How do you bind a surface where charged and greasy side chains sit side by side? The site on this target, a KaiC-like domain-containing protein from Halobacteriales, is mostly helical, with acidic and basic residues crowded around a few hydrophobic ones. Covering the hydrophobic residues can mean taking water away from their charged neighbours.

The target sequence: MDGNSGDIAMSTNPDDSGSTETPLNVLLLAPSVGSHEDEVCGELLHGPGERDRALLVTCMESPAERLDVWTDHEDGRPGDATVIDVEAAARSTAATPSGTDGPPNAVVESVDPETDLVGLGDVIDRHLAALVSEGETTLCVHSVSDLLQRAEERAVFKFLEVLTSTVERAGVVAHYHMNPDVHDPETIETFEVLFDSVVDLRTANVAGE

The starting antibody Fv: VH: EVQLLESGGDLIQPGGSLRLSCAASGVTINKREMSWVRQAPGKGLEWVSIIYTNGITYYADSVKGRFTISRDNSKNTLYLQMHSLRAEDTAVYYCARDTSILSIKVWGKGTTVTVSS VL: DIVMTQSPSFLSASVGDRVTITCRASQGVGKFLAWYQQKPGKAPKLLIQAAKKLLSGVPSRFSGSGSGTEFTLTISSLQPEDFATYYCQQAYSEPFTFGQGTKVEIK

In silico complex, binder last:
């Protein structure tokens, strides 16, 4: 199976039997240092078909950083974005972005830091349903590693199992950031099962370094 | 390499008490969930108990109130304290180390408990 | 308690056969399903976690599939060393129950 965009080699999850469909749930393994994470995120967000809407879930990273990746794409006028800001204590001073010259339709919803993963899932489901009703929608979660700092691995796995199932039912293309440098290899392998493919920047050969 | 070594299995009369120990090496015992699983002679596997990394414990109904799972982090050792033993508690008891999604990746060799008058 | 039911309880097959073992959960367990192999006198060995994730060192002839309530372990080409009892286990909610086991005999 070849990558969806043609610019990034993607692998099908080796346990995924018999499917040649375009992957809907993509795990992006981006190391702390030396990765082209934002470039690859942008390619996944926009894909070959150009998407009208993005739902961005940010945990430790500020909403502005993911919004900049969404709006900084070469096609000039990306559609609407909604950011679900899962505040963390270390980032609580980060301003909600309003400083981009991008589309006026960027919406940021802050989630109470005390909200559990079930509550976060409900917020994501509501916004995803709304965005899908209005156009071609993509989802970005930044990041699985950040969620793992706030919750037990089993809870995060359950949350992602439900979320990836929702994405599949909605026909949405989604990707999920994970920093492989901060996890045991077996943890990474376990989470890989949830996704249709893995883009691994530890081993990816990105042209034009 | 993670290794688990059980001890404390014995022949004991009904109503007696035993404490099983499981010495872990190659890992700090409170870094992952730890479990006990038993297998009666000629029978299938039966989950007995788990202790989570945060210290919360759960038990199968068949042992609840009679068995207590615990750990001593300074000795890197898991315990199963058994009271009010019954004939149906006769089994090989396995110490188990769970993956992050609670599959059992590492098993000890087992220690045999026989409850017989 | 979530009841795990394996089918069949016993299976006799020839070397090279494709073997399929089914595990049914009495309620949905998502992908929280593991498969174990146990040979006589030995501790069980984890083959598959998360319904389909093959553990390192497990031969590729083993595969798992399913989610929710119906799960399958497949051995694509049975080998003599695959004579064993196989167990499924749900890891969704306490108590983390096992199936009753499937004994595979080589003809």
């Amino acid at each position: 199976m070849d990558g969806n965009s043609g610019d990034i080699a993607m692998s099908t999850n080796p346990d995924d039997s018999g499917s040649t469909e375009t992957p809907l749930n993509v795990l992006l393994l981006a190391p702390s240092v030396g990765s082209h994470e934002d470039e690859v995120c942008g390619e996944l967000l926009h894909g070959p078909g150009e998407r009208d809407r993005a739902l961005l879930v940010t945990c430790m990273e500020s909403p502005a950083e993911r919004l900049d990746v969404w709006t900084d794409h070469e096609d000039g006028r990306p559609g609407d974005a909604t950011v679900i800001d899962v505040e963390a204590a270390a980032r609580s001073t980060a301003a909600t972005p309003s400083g981009t010259d991008g589309p006026p339709n960027a919406v940021v919803e802050s989630v109470d830091p005390e909200t559990d993963l079930v509550g976060l899932g409900d917020v994501i489901d509501r916004h995803l349903a709304a965005l899908v009703s209005e156009g071609e929608t993509t989802l970005c979660v930044h990041s699985v590693s950040d969620l793992l700092q706030r919750a037990e691995e089993r809870a995060v796995f359950k949350f992602l199992e439900v979320l990836t199932s929702t994405v599949e039912r909605a026909g949405v293309v989604a990707h999920y950031h994970m920093n492989p440098d901060v996890h045991d290899p077996e943890t990474i392998e376990t989470f890989e099962v949830l996704f249709d493919s893995v883009v691994d920047l530890r081993t990816a050969n990105v042209a034009g370094e | 390499e993670v290794q688990l070594l059980e001890s404390g299995g014995d022949l004991i009369q009904p109503g007696g008490s035993l404490r099983l120990s499981c010495a872990a090496s190659g890992v700090t015992i409170n870094k992952r969930e730890m479990s006990w699983v038993r297998q009666a002679p000629g029978k299938g596997l039966e989950w007995v108990s788990i202790i989570y990394t945060n210290g919360i414990t759960y038990y199968a109904d068949s042992v609840k109130g009679r068995f207590t799972i615990s750990r001593d982090n300074s000795k890197n050792t898991l315990y199963l304290q058994m009271h009010s033993l019954r004939a149906e508690d006769t089994a090989v008891y396995y110490c188990a180390r769970d993956t992050s999604i609670l599959s059992i990746k590492v098993w000890g060799k087992g220690t045999t408990v026989t409850v017989s008058s | 308690d979530i009841v795990m039911t394996q089918s069949p309880s016993f299976l006799s097959a020839s070397v090279g056969d494709r073997v399929t073992i089914t595990c049914r959960a009495s309620q949905g367990v998502g992908k929280f399903l593991a498969w174990y192999q146990q040979k006589p006198g030995k501790a069980p060995k984890l083959l598959i976690q998360a319904a389909k994730k093959l553990l390192s060192g497990v031969p590729s002839r083993f595969s798992g599939s399913g989610s929710g309530t119906e799960f399958t372990l497949t051995i694509s080409s049975l080998q003599p060393e695959d004579f064993a009892t196989y167990y499924c286990q749900q890891a969704y909610s306490e108590p983390f129950t096992f199936g009753q086991g499937t004994k595979v005999e080589i003809k």

All structures and outcomes here were computed, and none was measured. Residues are numbered sequentially along each chain, and those without a heavy-chain or light-chain label belong to the target.

At the start, heavy-chain I101 rested on F157 and T190, and light-chain F32 on F157 and K158. Light-chain A50, K52 and K53 gathered around V193. Each trial was built on, and compared with, the best design so far: the incumbent.

## Trial 1: Light-chain 52

With light-chain K52→T in the binder, predicted affinity held about steady. The lysine, in CDR-L2, had leaned on V193, while the shorter threonine found no lasting contact. That touch was apparently dispensable, perhaps because neighbouring residues also covered V193. The starting design remained the incumbent.

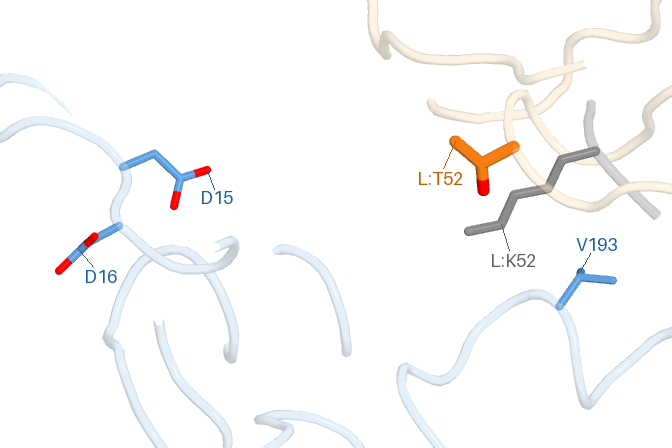
Light-chain K52→T near D15, D16 and V193, with the old side chain in gray, the new one in orange and target residues in blue. Dashes in these pictures mark polar contacts in a single prediction; only those that persist from model to model count as bonds in the text.

## Trial 2: Light-chain 32

Here's what light-chain F32→D did: it lowered predicted affinity sharply. The phenylalanine, in CDR-L1, had lain against F157 and K158. With aspartate, the complex could not be modelled confidently, so there were no new contacts to read. A small, water-loving carboxylate is probably a poor cover for an aromatic ring, even with a lysine nearby. The swap was dropped.

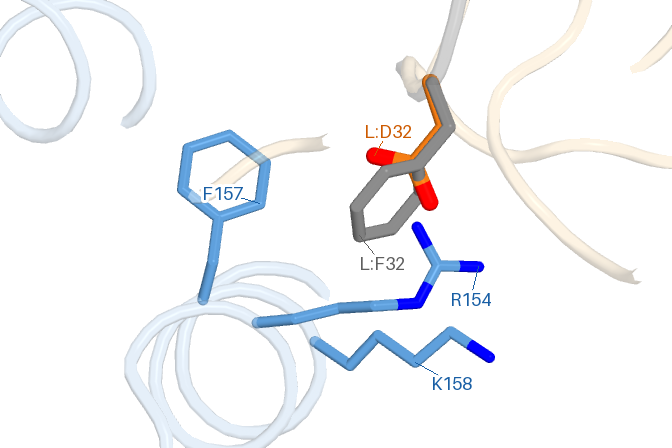
Light-chain F32→D, laid onto the earlier design's pose, beside R154, F157 and K158.

## Trial 3: Light-chain 52 again

Summary for light-chain K52→S: a neutral change in the prediction. Like threonine, serine gave up the contact with V193. Next door, light-chain K53 gained a salt bridge to E189, with no net benefit. The incumbent stayed, and this position seemed to contribute little.

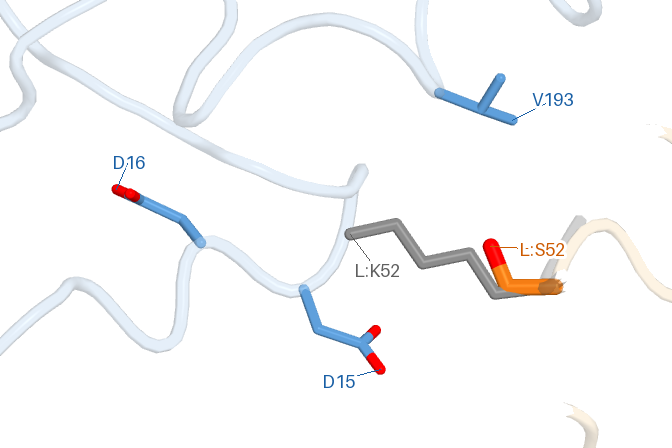
Light-chain K52→S with D15, D16 and V193.

## Trial 4: Light-chain 53

When light-chain K53→S went in, expected affinity stayed about level. Serine still sat against V193, as lysine had, which suggests that this CDR-L2 contact needed neither a long side chain nor a positive charge. The swap was not kept.

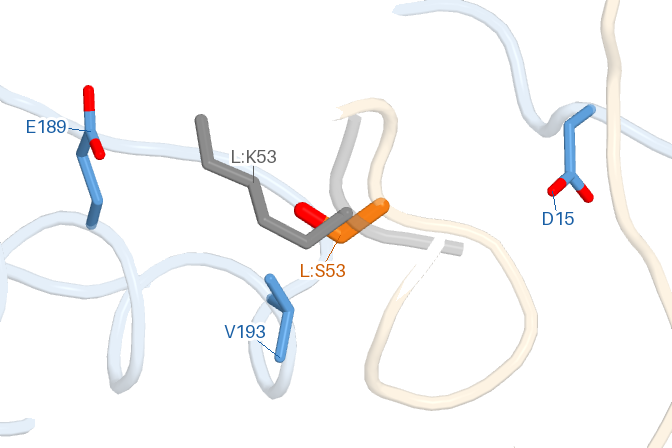
Light-chain K53→S with D15, E189 and V193.

## Trial 5: Heavy-chain 52

Here's what heavy-chain Y52→D did: it raised predicted affinity. The tyrosine, in CDR-H2, had no consistent target contact, and the aspartate ended up near E152, a like charge. That local change does not explain the gain.

Elsewhere, heavy-chain E33 formed a salt bridge with R154, heavy-chain R97 formed one with E186, and heavy-chain S100 settled against T190. Meanwhile, R154 lost its contact with heavy-chain L102 and its hydrogen bond to the backbone of light-chain Y92. Removing the bulky ring may have let the loops find better partners. This design became the incumbent.

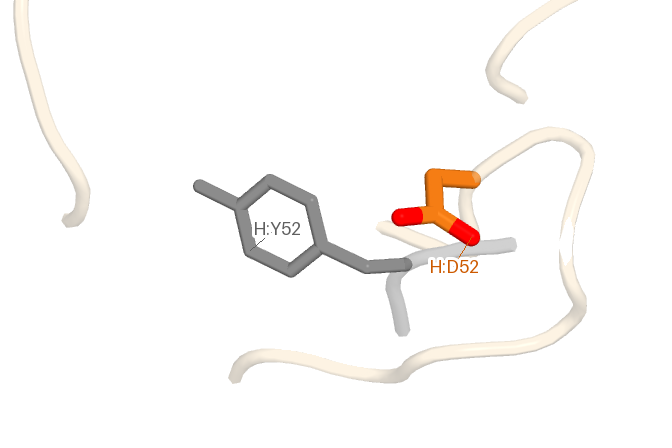
Heavy-chain Y52→D, with no target residue close enough to be drawn.

## Trial 6: Heavy-chain 102 and light-chain 92

Summary for heavy-chain L102→K with light-chain Y92→W: a large predicted setback. In the incumbent, the CDR-H3 leucine now lay on F157 and T190, while the CDR-L3 tyrosine rested on K158 and hydrogen-bonded to it through its own backbone. The variant gave no reliable pose. A charge on the hydrophobic patch could have been costly, as could the larger tryptophan ring, but the trial could not separate them. Both swaps were discarded.

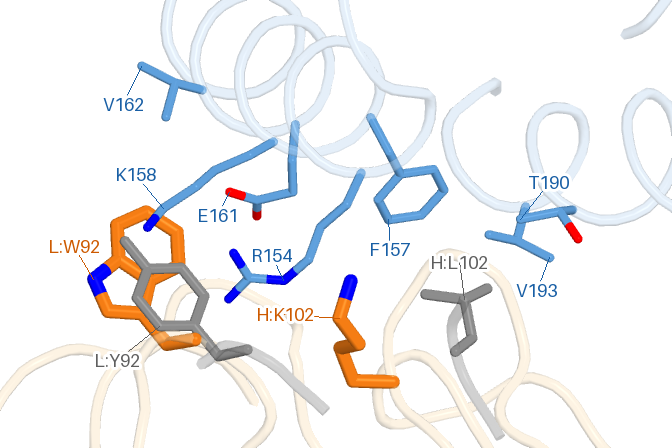
Light-chain Y92→W and heavy-chain L102→K, with target residues including R154, F157, K158 and T190.

## Trial 7: Heavy-chain 102 alone

With heavy-chain L102→H, predicted affinity fell steeply. Where leucine had covered F157 and T190, histidine lay against R154 and hydrogen-bonded to it. The salt bridge from heavy-chain E33 to R154 disappeared, as did the contacts of heavy-chain S100 with T190 and heavy-chain I101 with E153.

New contacts, including a salt bridge from light-chain K31 to E168, did not compensate. The likely lesson is that hydrophobic cover at this position was worth more than a polar bond. The leucine stayed.

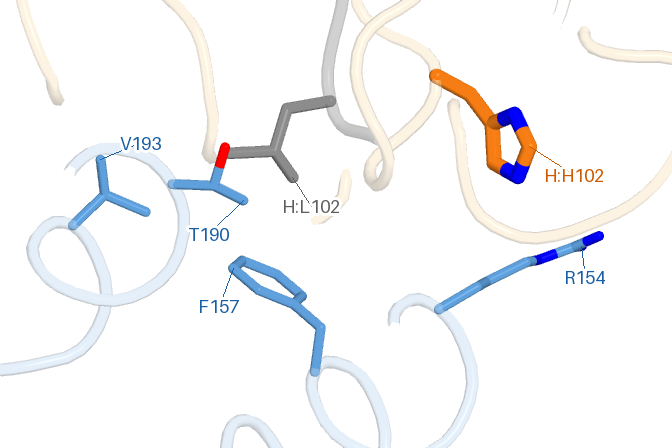
Heavy-chain L102→H with R154, F157, T190 and V193.

## Trial 8: Heavy-chain 99

Here's what heavy-chain T99→K did: it increased modelled affinity. The threonine, in CDR-H3, had simply rested against E186, whereas lysine reached E189 and formed a salt bridge. A long, positively charged side chain plausibly suited this acidic stretch of helix. The variant took over as incumbent, carrying heavy-chain D52 with it.

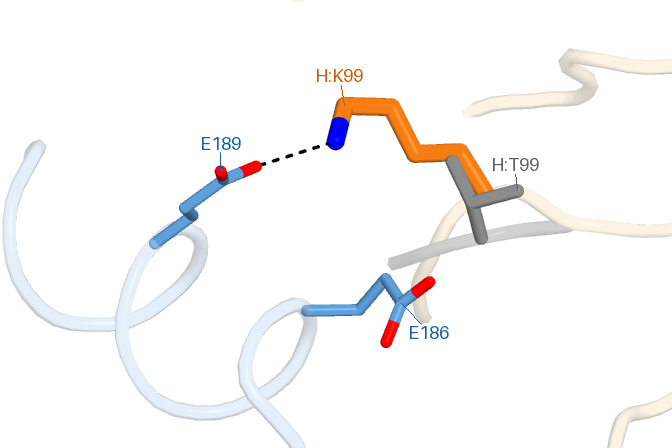
Heavy-chain T99→K with E186 and E189.

## Trial 9: Light-chain 31 and 32

Summary for light-chain K31→N with light-chain F32→Y: a major setback in predicted affinity. The lysine had lain along E161 and hydrogen-bonded to it through its backbone, but asparagine only grazed it. Tyrosine kept phenylalanine's contacts with F157 and K158, lost R154, and both touched and hydrogen-bonded to E161. Heavy-chain I101 also came off T190.

The shorter side chain, the added hydroxyl or both may have disturbed the fit. Neither swap was tested alone, and neither was kept.

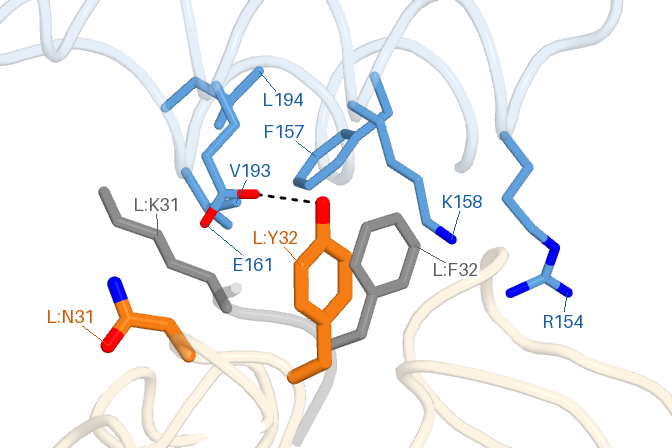
Light-chain F32→Y and K31→N, with target residues including R154, F157, K158 and E161.

## Trial 10: Light-chain 92

When light-chain Y92→V went in, expected affinity dropped a long way. Valine preserved the backbone hydrogen bond to K158 but lost tyrosine's packing against it. A lysine has a long hydrocarbon stem that a flat ring can lie along, and valine was probably too short to do the same. The incumbent kept its tyrosine.

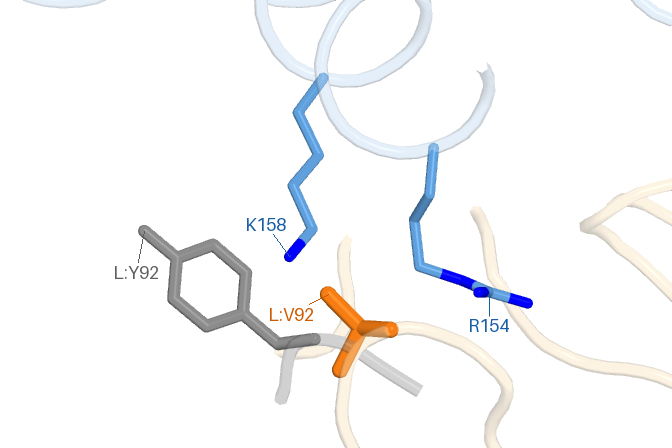
Light-chain Y92→V with R154 and K158.

## Trial 11: Heavy-chain 102 and light-chain 53

Here's what heavy-chain L102→E and light-chain K53→R did together: they cut predicted affinity heavily. The leucine had covered F157 and T190, and the lysine had touched D15 and V193. No trustworthy pose emerged for the variant. Glutamate on a hydrophobic patch is the likelier culprit, given the histidine result, though arginine was never tested alone. Both were rejected.

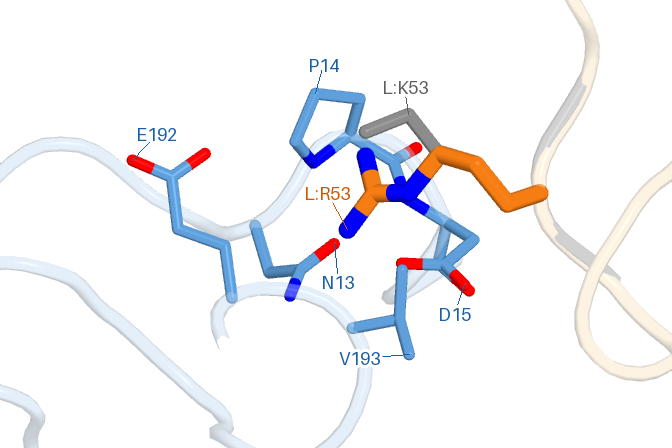
Light-chain K53→R, laid onto the earlier design's pose, with target residues including D15, E192 and V193.

## Trial 12: Light-chain 30

Summary for light-chain G30→W: a predicted setback. The CDR-L1 glycine had only brushed E161. With tryptophan, the binder took a different pose, with the ring against V118, G121, D122, D125, F159, V162 and L163, and hydrogen bonds to D125 and the backbone of G121. However rich those contacts looked, they belonged to another arrangement, possibly because the original had no room for the ring. The glycine stayed.

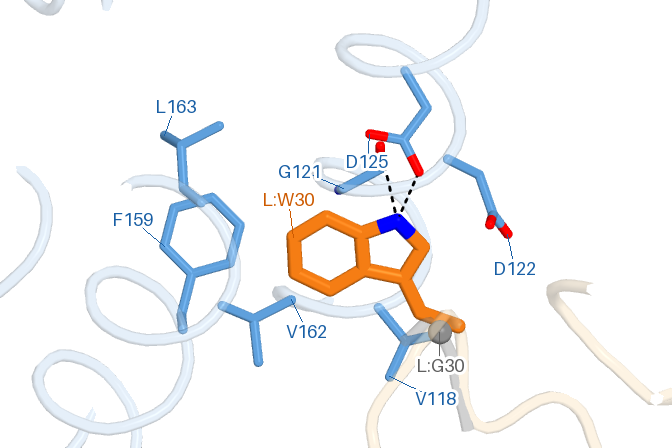
Light-chain G30→W, with the old binder laid onto the new pose, among target residues including V118, D125, F159 and L163.

## Trial 13: Light-chain 32 and 91

With light-chain F32→L and light-chain A91→L together, predicted affinity rose. Leucine at light-chain 32 kept the contacts with F157 and K158 but let go of R154. In CDR-L3, the other leucine retained alanine's backbone hydrogen bond to R154. Heavy-chain S100 lost its packing on T190.

These contacts do not account for the gain. Trimming one hydrophobic side chain while enlarging another may have improved the fit, but neither swap can take the credit alone. Both entered the new incumbent.

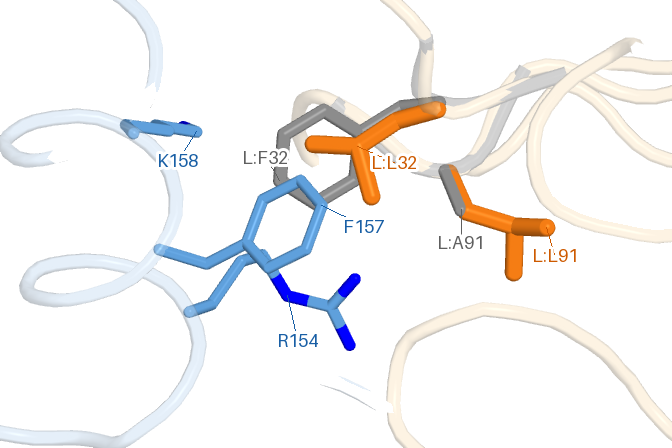
Light-chain F32→L and A91→L, with the old binder laid onto the new pose, beside R154, F157 and K158.

## Trial 14: Light-chain 32 revisited

Here's what light-chain L32→R did: it greatly lowered computed affinity. Arginine still touched F157 and made a salt bridge to E161, but it lost leucine's contact with K158 and brought its charge close to R154. The pose shifted, costing light-chain K31 its packing on E161 and light-chain Y92 its backbone hydrogen bond to K158.

Taken with the aspartate result, this suggests that the position suited a nonpolar side chain better than a charge of either sign. The leucine was retained.

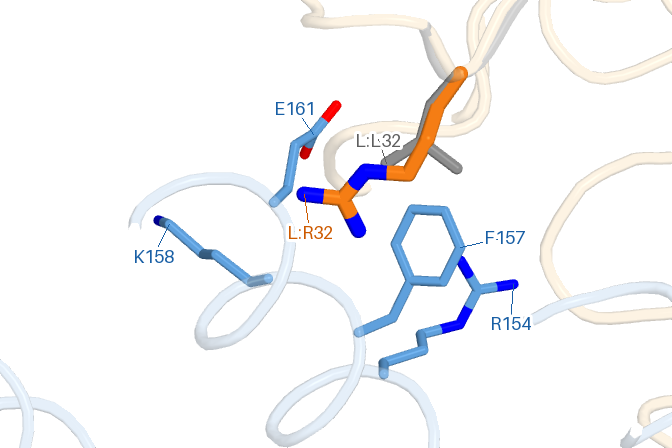
Light-chain L32→R, with the old binder laid onto the new pose, beside R154, F157, K158 and E161.

## Trial 15: Light-chain 93 and 96

Summary for light-chain S93→E with light-chain F96→N: a setback in the prediction. In CDR-L3, the serine had only skimmed K158, while the phenylalanine had lain against R154. Neither replacement held a stable target contact, although light-chain E94 gained a salt bridge to R154. Aromatic rings pair well with arginine, so losing the phenylalanine may have mattered, but the swaps were not separated. The incumbent stood.

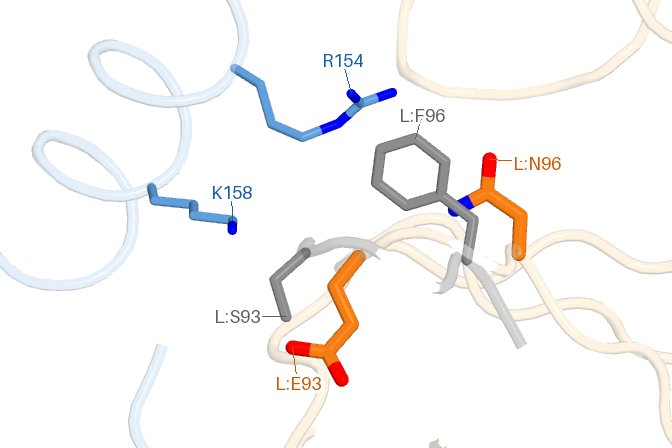
Light-chain F96→N and S93→E with R154 and K158.

## The resulting design

The best design came from trial 13 and carried heavy-chain Y52→D and T99→K, plus light-chain F32→L and A91→L. It was predicted to bind far better than the starting antibody, with a confidently modelled interface.

Its sequence: VH: EVQLLESGGDLIQPGGSLRLSCAASGVTINKREMSWVRQAPGKGLEWVSIIDTNGITYYADSVKGRFTISRDNSKNTLYLQMHSLRAEDTAVYYCARDKSILSIKVWGKGTTVTVSS VL: DIVMTQSPSFLSASVGDRVTITCRASQGVGKLLAWYQQKPGKAPKLLIQAAKKLLSGVPSRFSGSGSGTEFTLTISSLQPEDFATYYCQQLYSEPFTFGQGTKVEIK

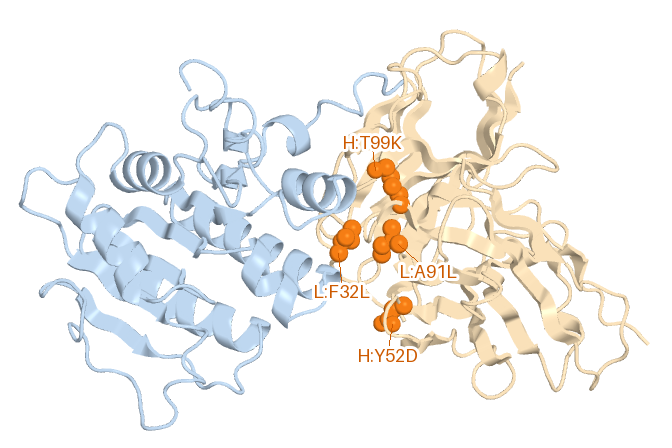
The whole final complex, with the target in pale blue, the binder in pale orange and side chains that differ from the start as orange spheres.

## What this target wants

The predictions favored a hydrophobic centre over F157, T190 and V193, supplied by heavy-chain I101 and L102 and light-chain L32 and A50. Beside it, they favored light-chain Y92 against K158 and, less certainly, light-chain F96 against R154 and light-chain K31 along E161. Light-chain L91, tested only together with light-chain L32, held R154 through its backbone.

Around that centre, the models favored matched charges. Heavy-chain K99 reaching E189 had the most direct support, while heavy-chain E33 paired with R154 and heavy-chain R32 with D184. Aspartate was preferred to tyrosine at heavy-chain 52, apparently for indirect reasons. Light-chain 52 and 53 tolerated small polar residues.

The predictions argued against charge at light-chain 32, polar or charged replacements for heavy-chain L102, a short side chain at light-chain 92 and a bulky one at light-chain 30. A new salt bridge or hydrogen bond did not make up for disturbing the hydrophobic centre.